# Antibody Fv substitutions against a thioesterase domain-containing protein

Target, a thioesterase domain-containing protein (possibly one domain of it): MFIASYISQAETALSNFWRTRPLVDDEPIYIARKASCSLHRPLRYDDLARFSVSVNKIGGKSIGFVVAVETGNELAAEVEILWLAVRGDEHDPAPLPEDTRDWLYKYLA

Starting Fv: VH: QVQLQQSDAELVKPGASVKISCKASGYTFTKHYMHWAKQKPEQGLEWIGYIKPKSGSTKYNEKFKGKATLTADKSSSTAYMQLNSLTSEDSAVYFCKRGKYVHWGQGTTLTVSS VL: DIQMTQSPASLSVSVGETVTITCRASENILWYLAWYQQKQGKSPQLLVYAADRLLDGVPSRFSGSGSGTQYSLKINSLQSEDFGSYYCQHLFFTPYTFGGGTRLEIK

Modelled complex:
């Protein structure tokens, strides 16, 4: 499996995770600033892989995620994704809402 | 319970100004943005802008800059929208709305008539 | 500015039918989309937020879907109380523009 495929599927898993967040009034927009993939073991196309999302950093204006990619009981890859919270038409960095921070702490690894 | 109570319908002459109020209750007024929207019959909804009541800072749809002025009074938990230089194109129902999603005022009908 | 193209503008259907309303954004809005229902003479009421999250208390016959620039609201097994107007709105970057609306009428 190509690195781009790991990142693409990790972003899908992250999107599914993110949609479970509580409703927050006037929340900022979140944009990806960085994605990196650490390969531990290659996956073949027919391997069954599980994508698990956790939070590894809660900044003032940023969120760090780790998506673990596992096959069987072994870690095959990790995808780190950094989001920046932004507002306005000029993409100004904005603080995370308090309710969002509180919710994210439940998933902090 | 969050409630947004808007001022009564207005009938005004072209060229005048009007100030529509939105009285908030059931939540901490300074912790949420107040948005405003315009609805004309058969033309749907237009977003006008918002105000952050804590700081007084605003963001406007460019279409409404110079037409609309948003203010907020923290002591009365009331947001205001002033509309200037009124024309028949300003005849509409105007809504206040707490935040991006759920809570709308009941609407204020503005009729601009000669 | 991000433009929202909503279709159809009106629809005449019977109770029990399934209805799909669509909104196309002029650029990717990353699921920052809401759907509202508006009854005659009333304020809009939120049905769906974040493209596919149903607000608590909204009947499960309503569902939202889509991604990127293409989004849909589906009403399964239409009920008599579902007639009215429907609007999408993107909530990405300002201005938060609305779709042109869909009037849903009883056949």
């Amino acid at each position: 499996m190509f690195i781009a495929s790991y990142i693409s599927q990790a972003e899908t898993a992250l999107s599914n995770f993110w949609r479970t967040r509580p409703l927050v009034d006037d929340e900022p927009i979140y944009i990806a600033r960085k994605a990196s993939c650490s390969l531990h073991r290659p996956l073949r196309y027919d391997d069954l892989a599980r994508f698990s999302v956790s939070v590894n950093k809660i900044g003032g204006k940023s969120i760090g995620f780790v998506v673990a990619v596992e096959t069987g009981n072994e870690l095959a890859a990790e995808v780190e994704i950094l989001w920046l919270a932004v507002r306005g038409d000029e993409h100004d960095p904005a603080p995370l809402p308090e309710d969002t921070r509180d919710w994210l702490y439940k998933y902090l690894a | 319970q969050v409630q947004l109570q808007q001022s009564d319908a207005e009938l005004v002459k072209p060229g005048a100004s009007v100030k529509i109020s939105c009285k908030a209750s059931g939540y901490t007024f300074t912790k949420h943005y107040m948005h405003w929207a315009k609805q004309k019959p058969e033309q749907g909804l237009e977003w006008i802008g918002y105000i952050k009541p804590k700081s007084g800072s605003t963001k406007y749809n460019e279409k409404f800059k110079g037409k609309a002025t948003l203010t907020a009074d923290k002591s009365s938990s009331t947001a205001y929208m002033q509309l200037n230089s009124l024309t028949s194109e300003d005849s509409a129902v105007y809504f206040c709305k707490r935040g991006k999603y759920v809570h709308w005022g009941q609407g204020t009908t503005l009729t601009v008539s000669s | 500015d991000i433009q929202m193209t909503q279709s159809p503008a009106s629809l005449s259907v019977s109770v029990g039918e399934t209805v799909t309303i669509t909104c196309r954004a002029s650029e990717n809005i990353l699921w920052y989309l809401a759907w509202y229902q508006q009854k005659q003479g009333k304020s809009p009421q939120l049905l769906v937020y974040a493209a596919d999250r149903l607000l608590d208390g909204v009947p499960s016959r309503f569902s939202g879907s889509g991604s990127g620039t293409q989004y849909s609201l589906k009403i399964n097994s239409l009920q008599s109380e579902d007639f009215g107007s429907y609007y999408c709105q993107h909530l990405f970057f300002t201005p938060y523009t609305f779709g042109g609306g869909t009037r849903l009428e009883i056949k």

The site centers on a target loop carrying hydrophobic L23 and the acidic run D25, D26 and E27. Helical R19 precedes it, a strand bearing I29 and Y30 follows, and a second loop spans R87 to D92. Binder residues are marked HC (heavy chain) or LC (light chain) and numbered sequentially along each chain.

All structures and binding effects are computed rather than measured, and may be mistaken. Each mutant is compared with its parent, the best design up to that point.

## HC Y101V and LC Y32R/F92W

HC Y101V with LC Y32R/F92W is strongly disfavored by the calculation. In the parent, HC Y101 in CDR-H3 rests on target L23 and hydrogen-bonds to E27, while LC Y32 and F92 cover target I29. Valine cannot make that hydrogen bond, and arginine brings charge to a hydrophobic contact. The mutant has no reliable pose, so these explanations are tentative.

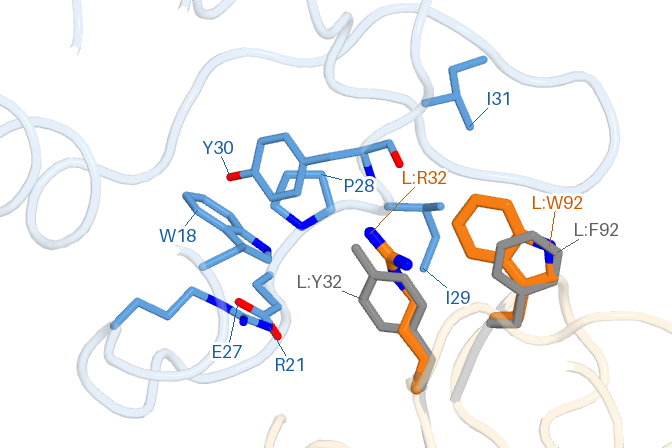
LC Y32R/F92W overlaid on the parent pose near target I29 and Y30, with old side chains gray, new ones orange and target residues blue. Only one of the repeated predictions is pictured each time, with dashes for its possible hydrogen bonds; the text counts only contacts that most of the models share.

## HC Y101W

HC Y101W alone is inferior by the score. Tryptophan preserves the contact with target L23 but loses the hydrogen bond to E27. Tyrosine probably fits better here because it offers both a ring for the leucine and a hydroxyl for the carboxylate.

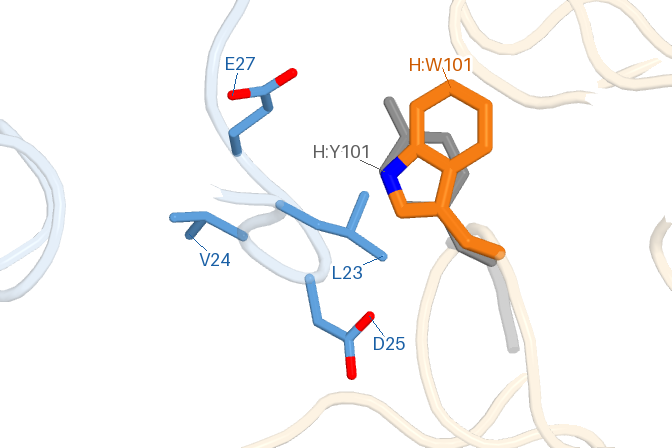
HC Y101W with target L23, V24, D25 and E27.

## LC Y49R/R53K/F93Y

With LC Y49R/R53K/F93Y, the modelled interface deteriorates sharply, and no dependable pose emerges. Framework LC Y49 originally touches target L23, and LC R53 in CDR-L2 hydrogen-bonds to the backbone of target R19 and R21. Lysine keeps the charge but lacks arginine's branched array of donors. LC F93Y adds a hydroxyl beside target I29 and V86. Any of these changes could contribute.

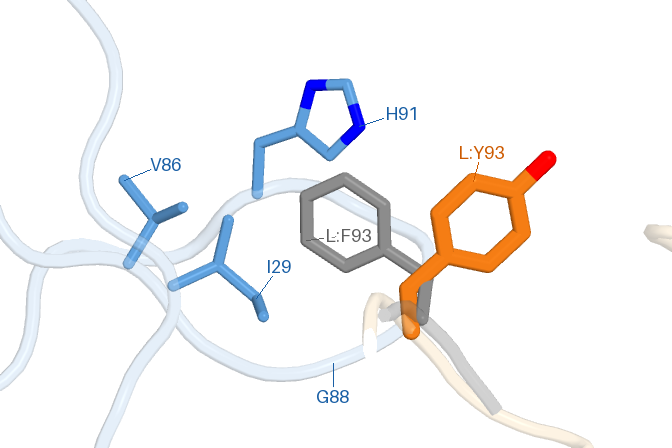
LC F93Y superimposed on the parent pose, with target I29, V86, G88 and H91.

## LC Y32N/R53N/F93Y

The LC Y32N/R53N/F93Y mutant is far less likely to bind, by the model. Its placement is uncertain. LC Y32 in CDR-L1 normally lies against target I29 and hydrogen-bonds to the Y30 backbone. Asparagine may be too short to replace either this ring or the long reach of LC R53, and the effect of LC F93Y is not separable.

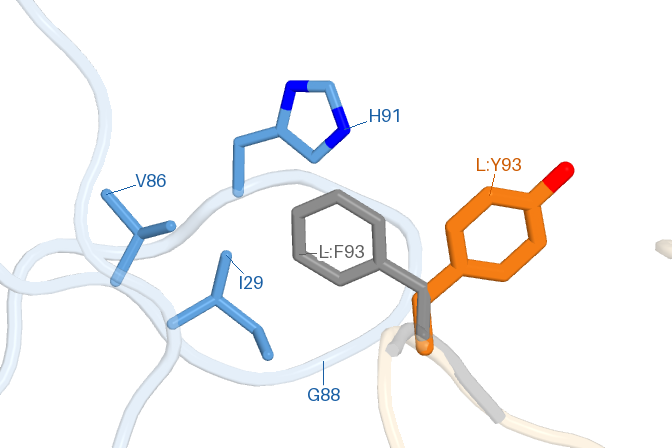
LC F93Y placed on the parent pose among target I29, V86, G88 and H91.

## HC G99D and LC W31Q/Y49V

HC G99D plus LC W31Q/Y49V is expected to hurt severely. HC G99 grazes target D25 and D26, so an aspartate there plausibly causes crowding and repulsion. The LC substitutions remove rings beside target R19 and L23. Without a credible pose, the cause remains open.

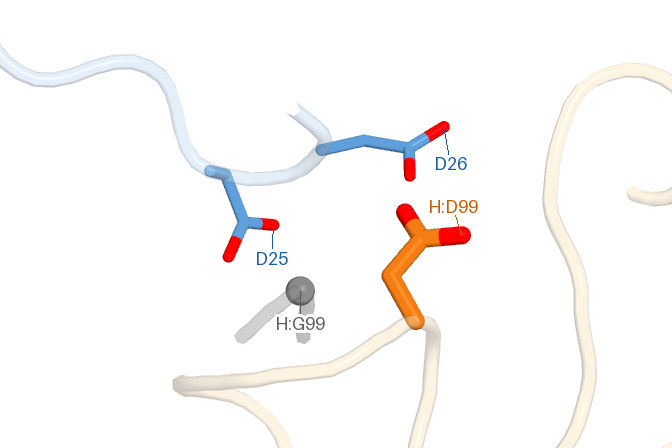
HC G99D beside target D25 and D26.

## HC Y33F/G99R and LC F93S

The calculation heavily disfavors HC Y33F/G99R with LC F93S and finds no convincing pose. HC Y33 in CDR-H1, which contacts target D26 and R87, loses only its hydroxyl. Arginine at HC 99 complements the acidic loop in charge but may not fit where glycine sits. Serine at LC 93 gives up the ring that meets target I29, V86, G88 and H91.

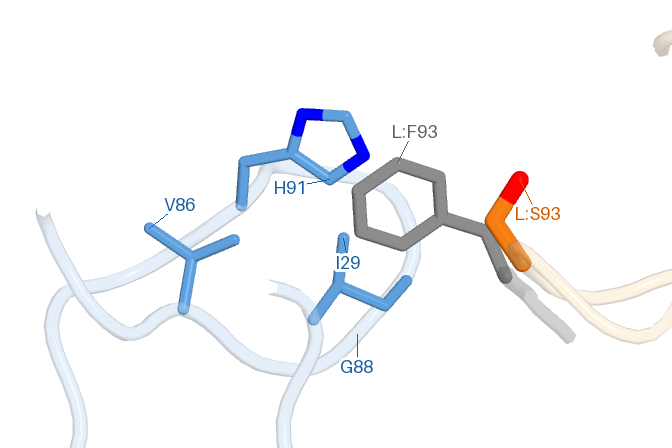
LC F93S with target I29, V86, G88 and H91.

## LC Y49H/R53F/T94N

LC Y49H/R53F/T94N is markedly inferior by the score. Phenylalanine has no side-chain donors to replace the bonds from LC R53 to the target backbone, and histidine offers target L23 a smaller, more polar ring. LC T94 only brushes target D89 in the parent. The mutant's pose is too uncertain to test these ideas.

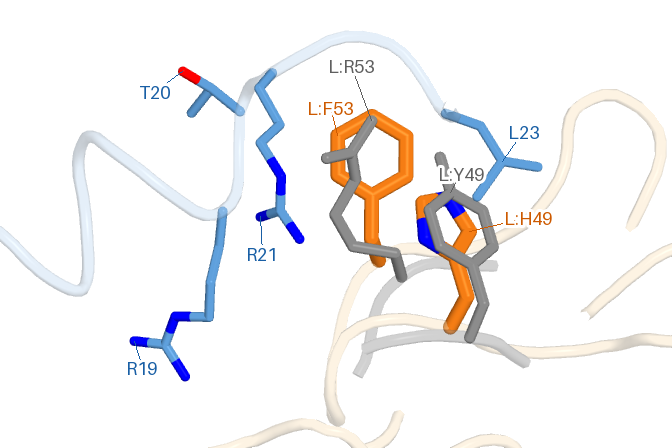
LC R53F and Y49H near target R19, T20, R21 and L23.

## HC K59N

HC K59N leaves the score essentially unchanged, and the parent is retained. The CDR-H2 lysine forms a salt bridge with target D89, whereas asparagine makes no lasting contact. The bridge apparently contributes little, as is common when water competes for both charges.

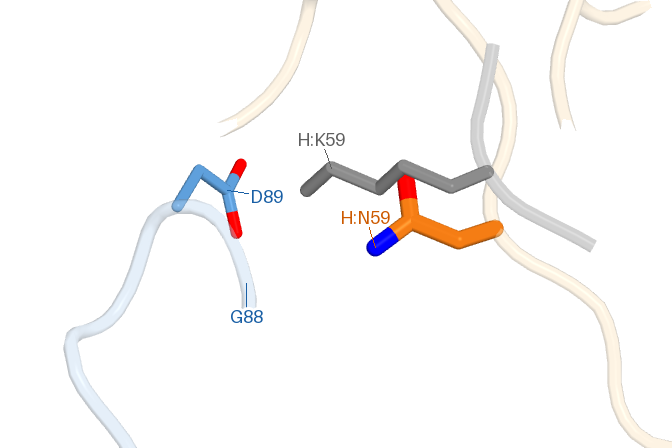
HC K59N near target G88 and D89.

## HC G99T/Y101S and LC W31V

HC G99T/Y101S combined with LC W31V is much less likely to bind, by the model, and yields no trustworthy pose. Threonine adds a branched side chain next to target D25 and D26, while serine removes the ring and reach that serve target L23 and E27. LC W31V also shrinks a marginal contact with the target helix.

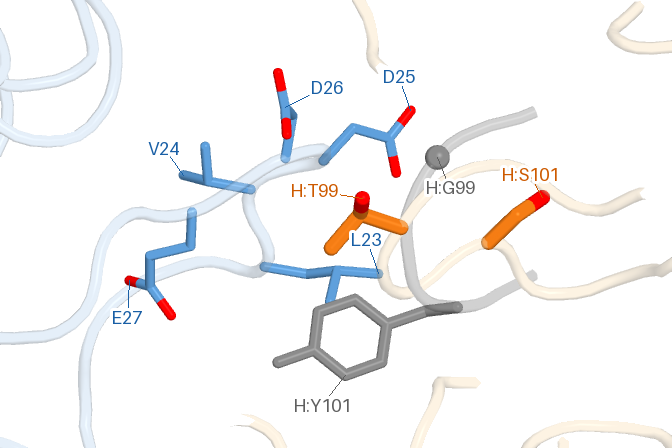
HC Y101S and G99T along target L23 to E27.

## HC R98Y and LC D52E/R53Y

The modelled interface deteriorates greatly with HC R98Y and LC D52E/R53Y. The parent has salt bridges from HC R98 to target D25 and from LC D52 to target R19. Tyrosine removes the charge needed for the former, glutamate lengthens the acid in the latter, and LC R53 loses its guanidinium. No pose is secure enough to show which matters most.

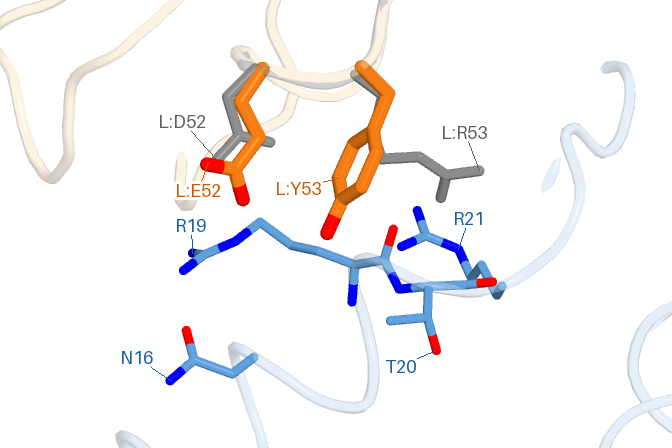
LC R53Y and D52E laid onto the parent pose beside target N16, R19, T20 and R21.

## HC Y33H and LC Y49M/F93M

HC Y33H with LC Y49M/F93M is strongly disfavored. HC H33 hardly reaches target D26 and no longer contacts R87, and HC H32 and H35 lose their hydrogen bonds to the acidic loop. LC M49 still meets target L23, but LC M93 leaves the I29 and V86 patch for D89. New bonds from HC Y101 to target D25 and LC T94 to target D89 apparently do not compensate.

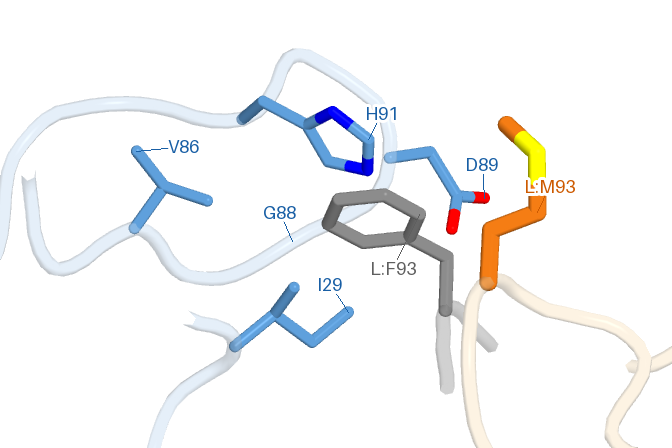
LC F93M with target I29, V86, G88, D89 and H91.

## LC L30R/Y49R/F92Y

LC L30R/Y49R/F92Y is favored by the calculation and becomes the parent. LC L30 has no stable contact, whereas arginine reaches the backbone of target Y30 and hydrogen-bonds to it. LC R49 and Y92 maintain the contacts with target L23 and I29, and LC A50 and R53 also close on L23.

Meanwhile, HC Y101 loses target L23 and E27, and LC Y32 loses its bond to target Y30, so those contacts are not indispensable. The new arginine bond is a plausible source of the gain, but no substitution is isolated.

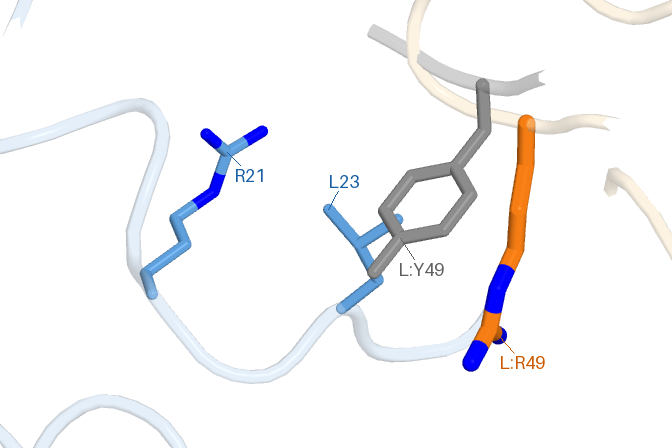
LC Y49R beside target R21 and L23.

## HC K52Y

The modelled interface improves with HC K52Y, which is carried forward. The CDR-H2 lysine sits close to target R87, another positive charge. Tyrosine makes no persistent contact, so relief of repulsion is the likely benefit. Elsewhere, HC K59 pairs with target D92 and HC K100 and Y101 gain contacts with target D25, while HC H32 and H35 release their bonds to the acidic loop.

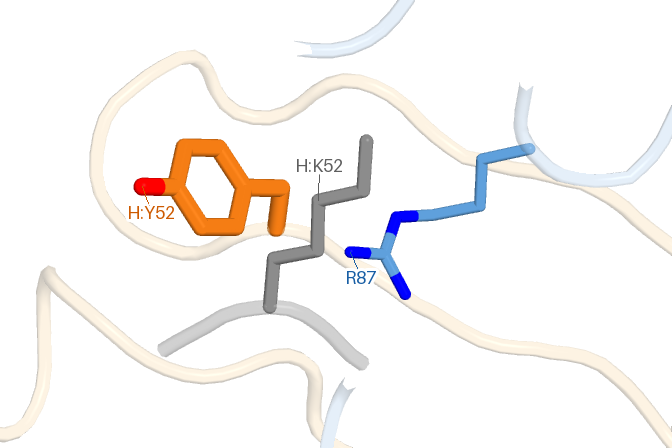
HC K52Y near target R87.

## HC Y33S and LC R49Y/Y92F

HC Y33S with LC R49Y/Y92F is about level with the parent by the score and is not adopted. Serine keeps the backbone bond to target D26 and adds another hydrogen bond to it, but abandons R87. HC Y52 now engages target R87, perhaps compensating. The restored LC Y49 and F92 still contact target L23 and I29.

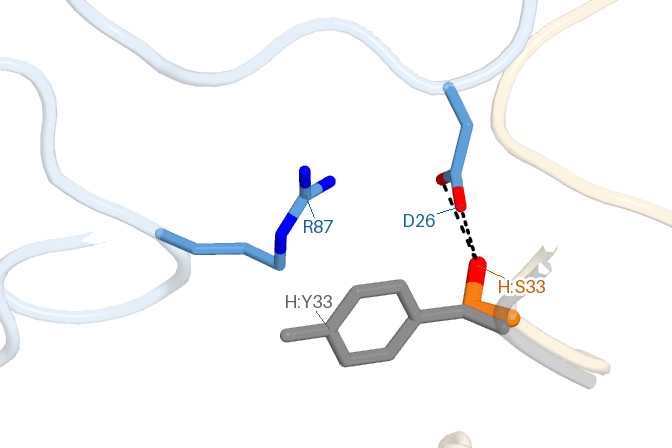
HC Y33S with target D26 and R87.

## HC R98G and LC Y32V/D52G

HC R98G together with LC Y32V/D52G is expected to hurt badly. The glycines remove the side chains that form salt bridges with target D25 and R19, and valine offers less surface to target I29. Reduced charge complementarity is a reasonable inference, although the mutant has no well-defined pose.

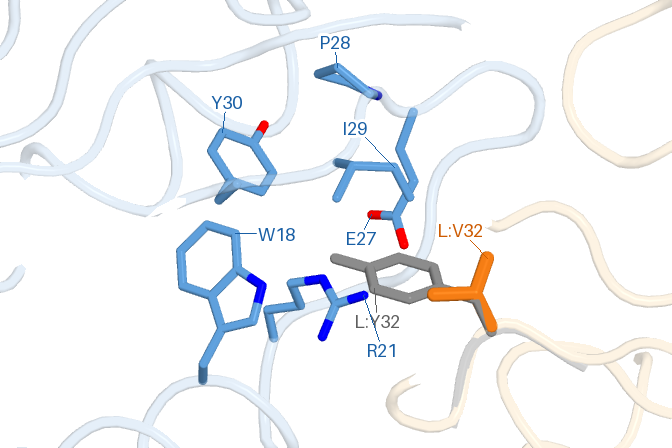
LC Y32V overlaid on the parent pose near target W18, R21 and E27 to Y30.

## HC Y50S and LC D52G/Y92I

HC Y50S with LC D52G/Y92I is far inferior by the score. LC G52 forfeits the salt bridge to target R19, and HC S50 loses a faint contact with target R87 and G88. LC I92 still touches target I29, but HC K100 and Y101 lose contacts with target D25. The missing bridge is a suspect, though it is not tested alone.

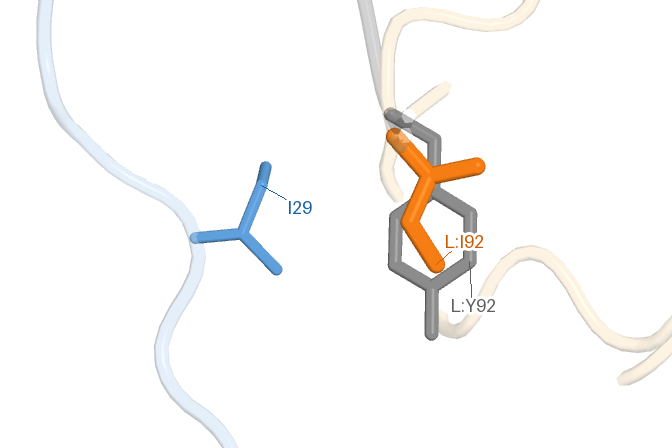
LC Y92I against target I29.

## LC W31Y

LC W31Y is neutral in the calculation, so the parent stands. Both tryptophan and tyrosine lie against target R19, suggesting that either aromatic ring serves at this CDR-L1 position.

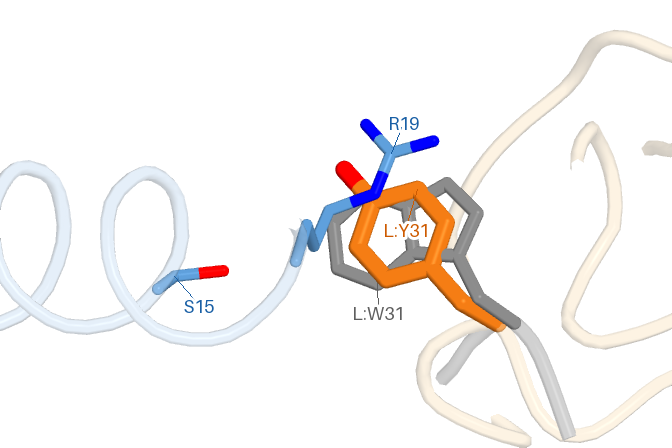
LC W31Y with target S15 and R19.

## HC Y50S/S55D and LC R49Y

HC Y50S/S55D with LC R49Y is more likely to bind, by the model, and is kept. Neither new CDR-H2 residue holds a steady target contact, so any benefit from them is presumably indirect. LC Y49 keeps target L23, although LC A50 and R53 withdraw from it and LC F93 leaves target V86. HC Y101 regains target L23 and E27, and HC H32 settles against target D26.

The gain cannot be assigned to one substitution. It does show that HC Y50S is tolerated here, which points toward the LC changes in the earlier HC Y50S mutant.

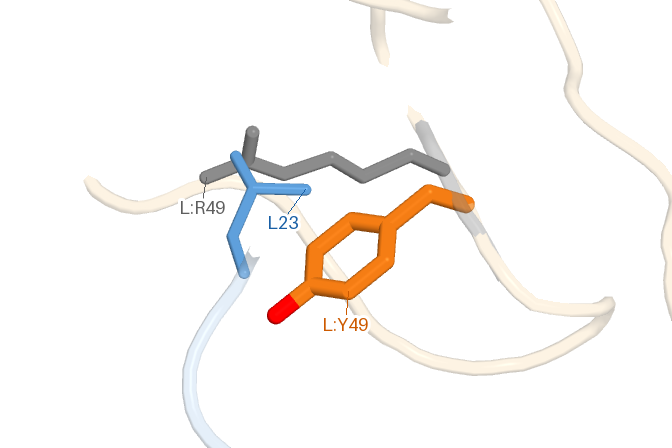
LC R49Y against target L23.

## The resulting design

The best design overall carries HC Y50S/K52Y/S55D and LC L30R/F92Y, with LC 49 back to tyrosine. It is far superior to the start by the score, and its interface is predicted with confidence.

Final Fv: VH: QVQLQQSDAELVKPGASVKISCKASGYTFTKHYMHWAKQKPEQGLEWIGSIYPKDGSTKYNEKFKGKATLTADKSSSTAYMQLNSLTSEDSAVYFCKRGKYVHWGQGTTLTVSS VL: DIQMTQSPASLSVSVGETVTITCRASENIRWYLAWYQQKQGKSPQLLVYAADRLLDGVPSRFSGSGSGTQYSLKINSLQSEDFGSYYCQHLYFTPYTFGGGTRLEIK

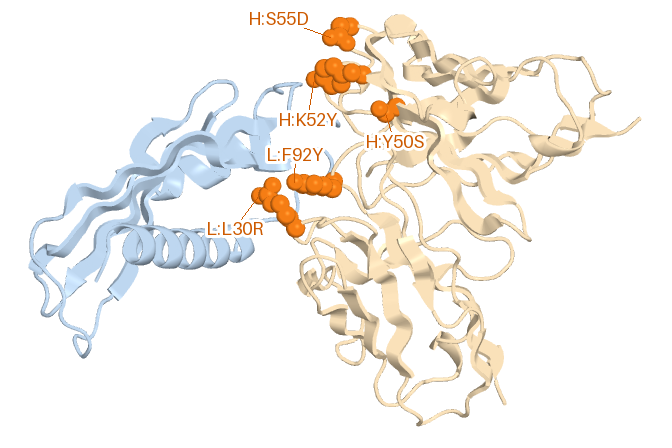
The whole final complex, with the target pale blue, the binder pale orange and side chains that differ from the start as orange spheres.

## What the target wants from a binder

The predictions favor a positive, hydrogen-bonding surface against the target's acidic loop. HC R98 pairs with target D25, which also bonds to the backbone of HC K100, Y101 and V102. HC H32 and Y33 hold target D26. At HC 101, tyrosine is preferred to tryptophan, probably because it serves both target L23 and E27.

On the light chain, the favored arrangement has an aspartate at LC 52 facing target R19, and arginines at LC 30 and 53 bonding to the target backbone. Aromatic rings at LC 32 and 92 cover target I29, LC Y49 meets target L23, and LC F93 lies on the target's G88 to E90 loop. LC 31 accepts tryptophan or tyrosine, and the starting salt bridge from HC K59 appears dispensable.

The clearest feature to avoid is lysine at HC 52, close to target R87. Every mutant that replaces HC R98 or G99, or LC Y32, D52, R53 or F93, is also strongly disfavored. Those substitutions always come in combinations, so the predictions support keeping these residues without establishing that each is essential.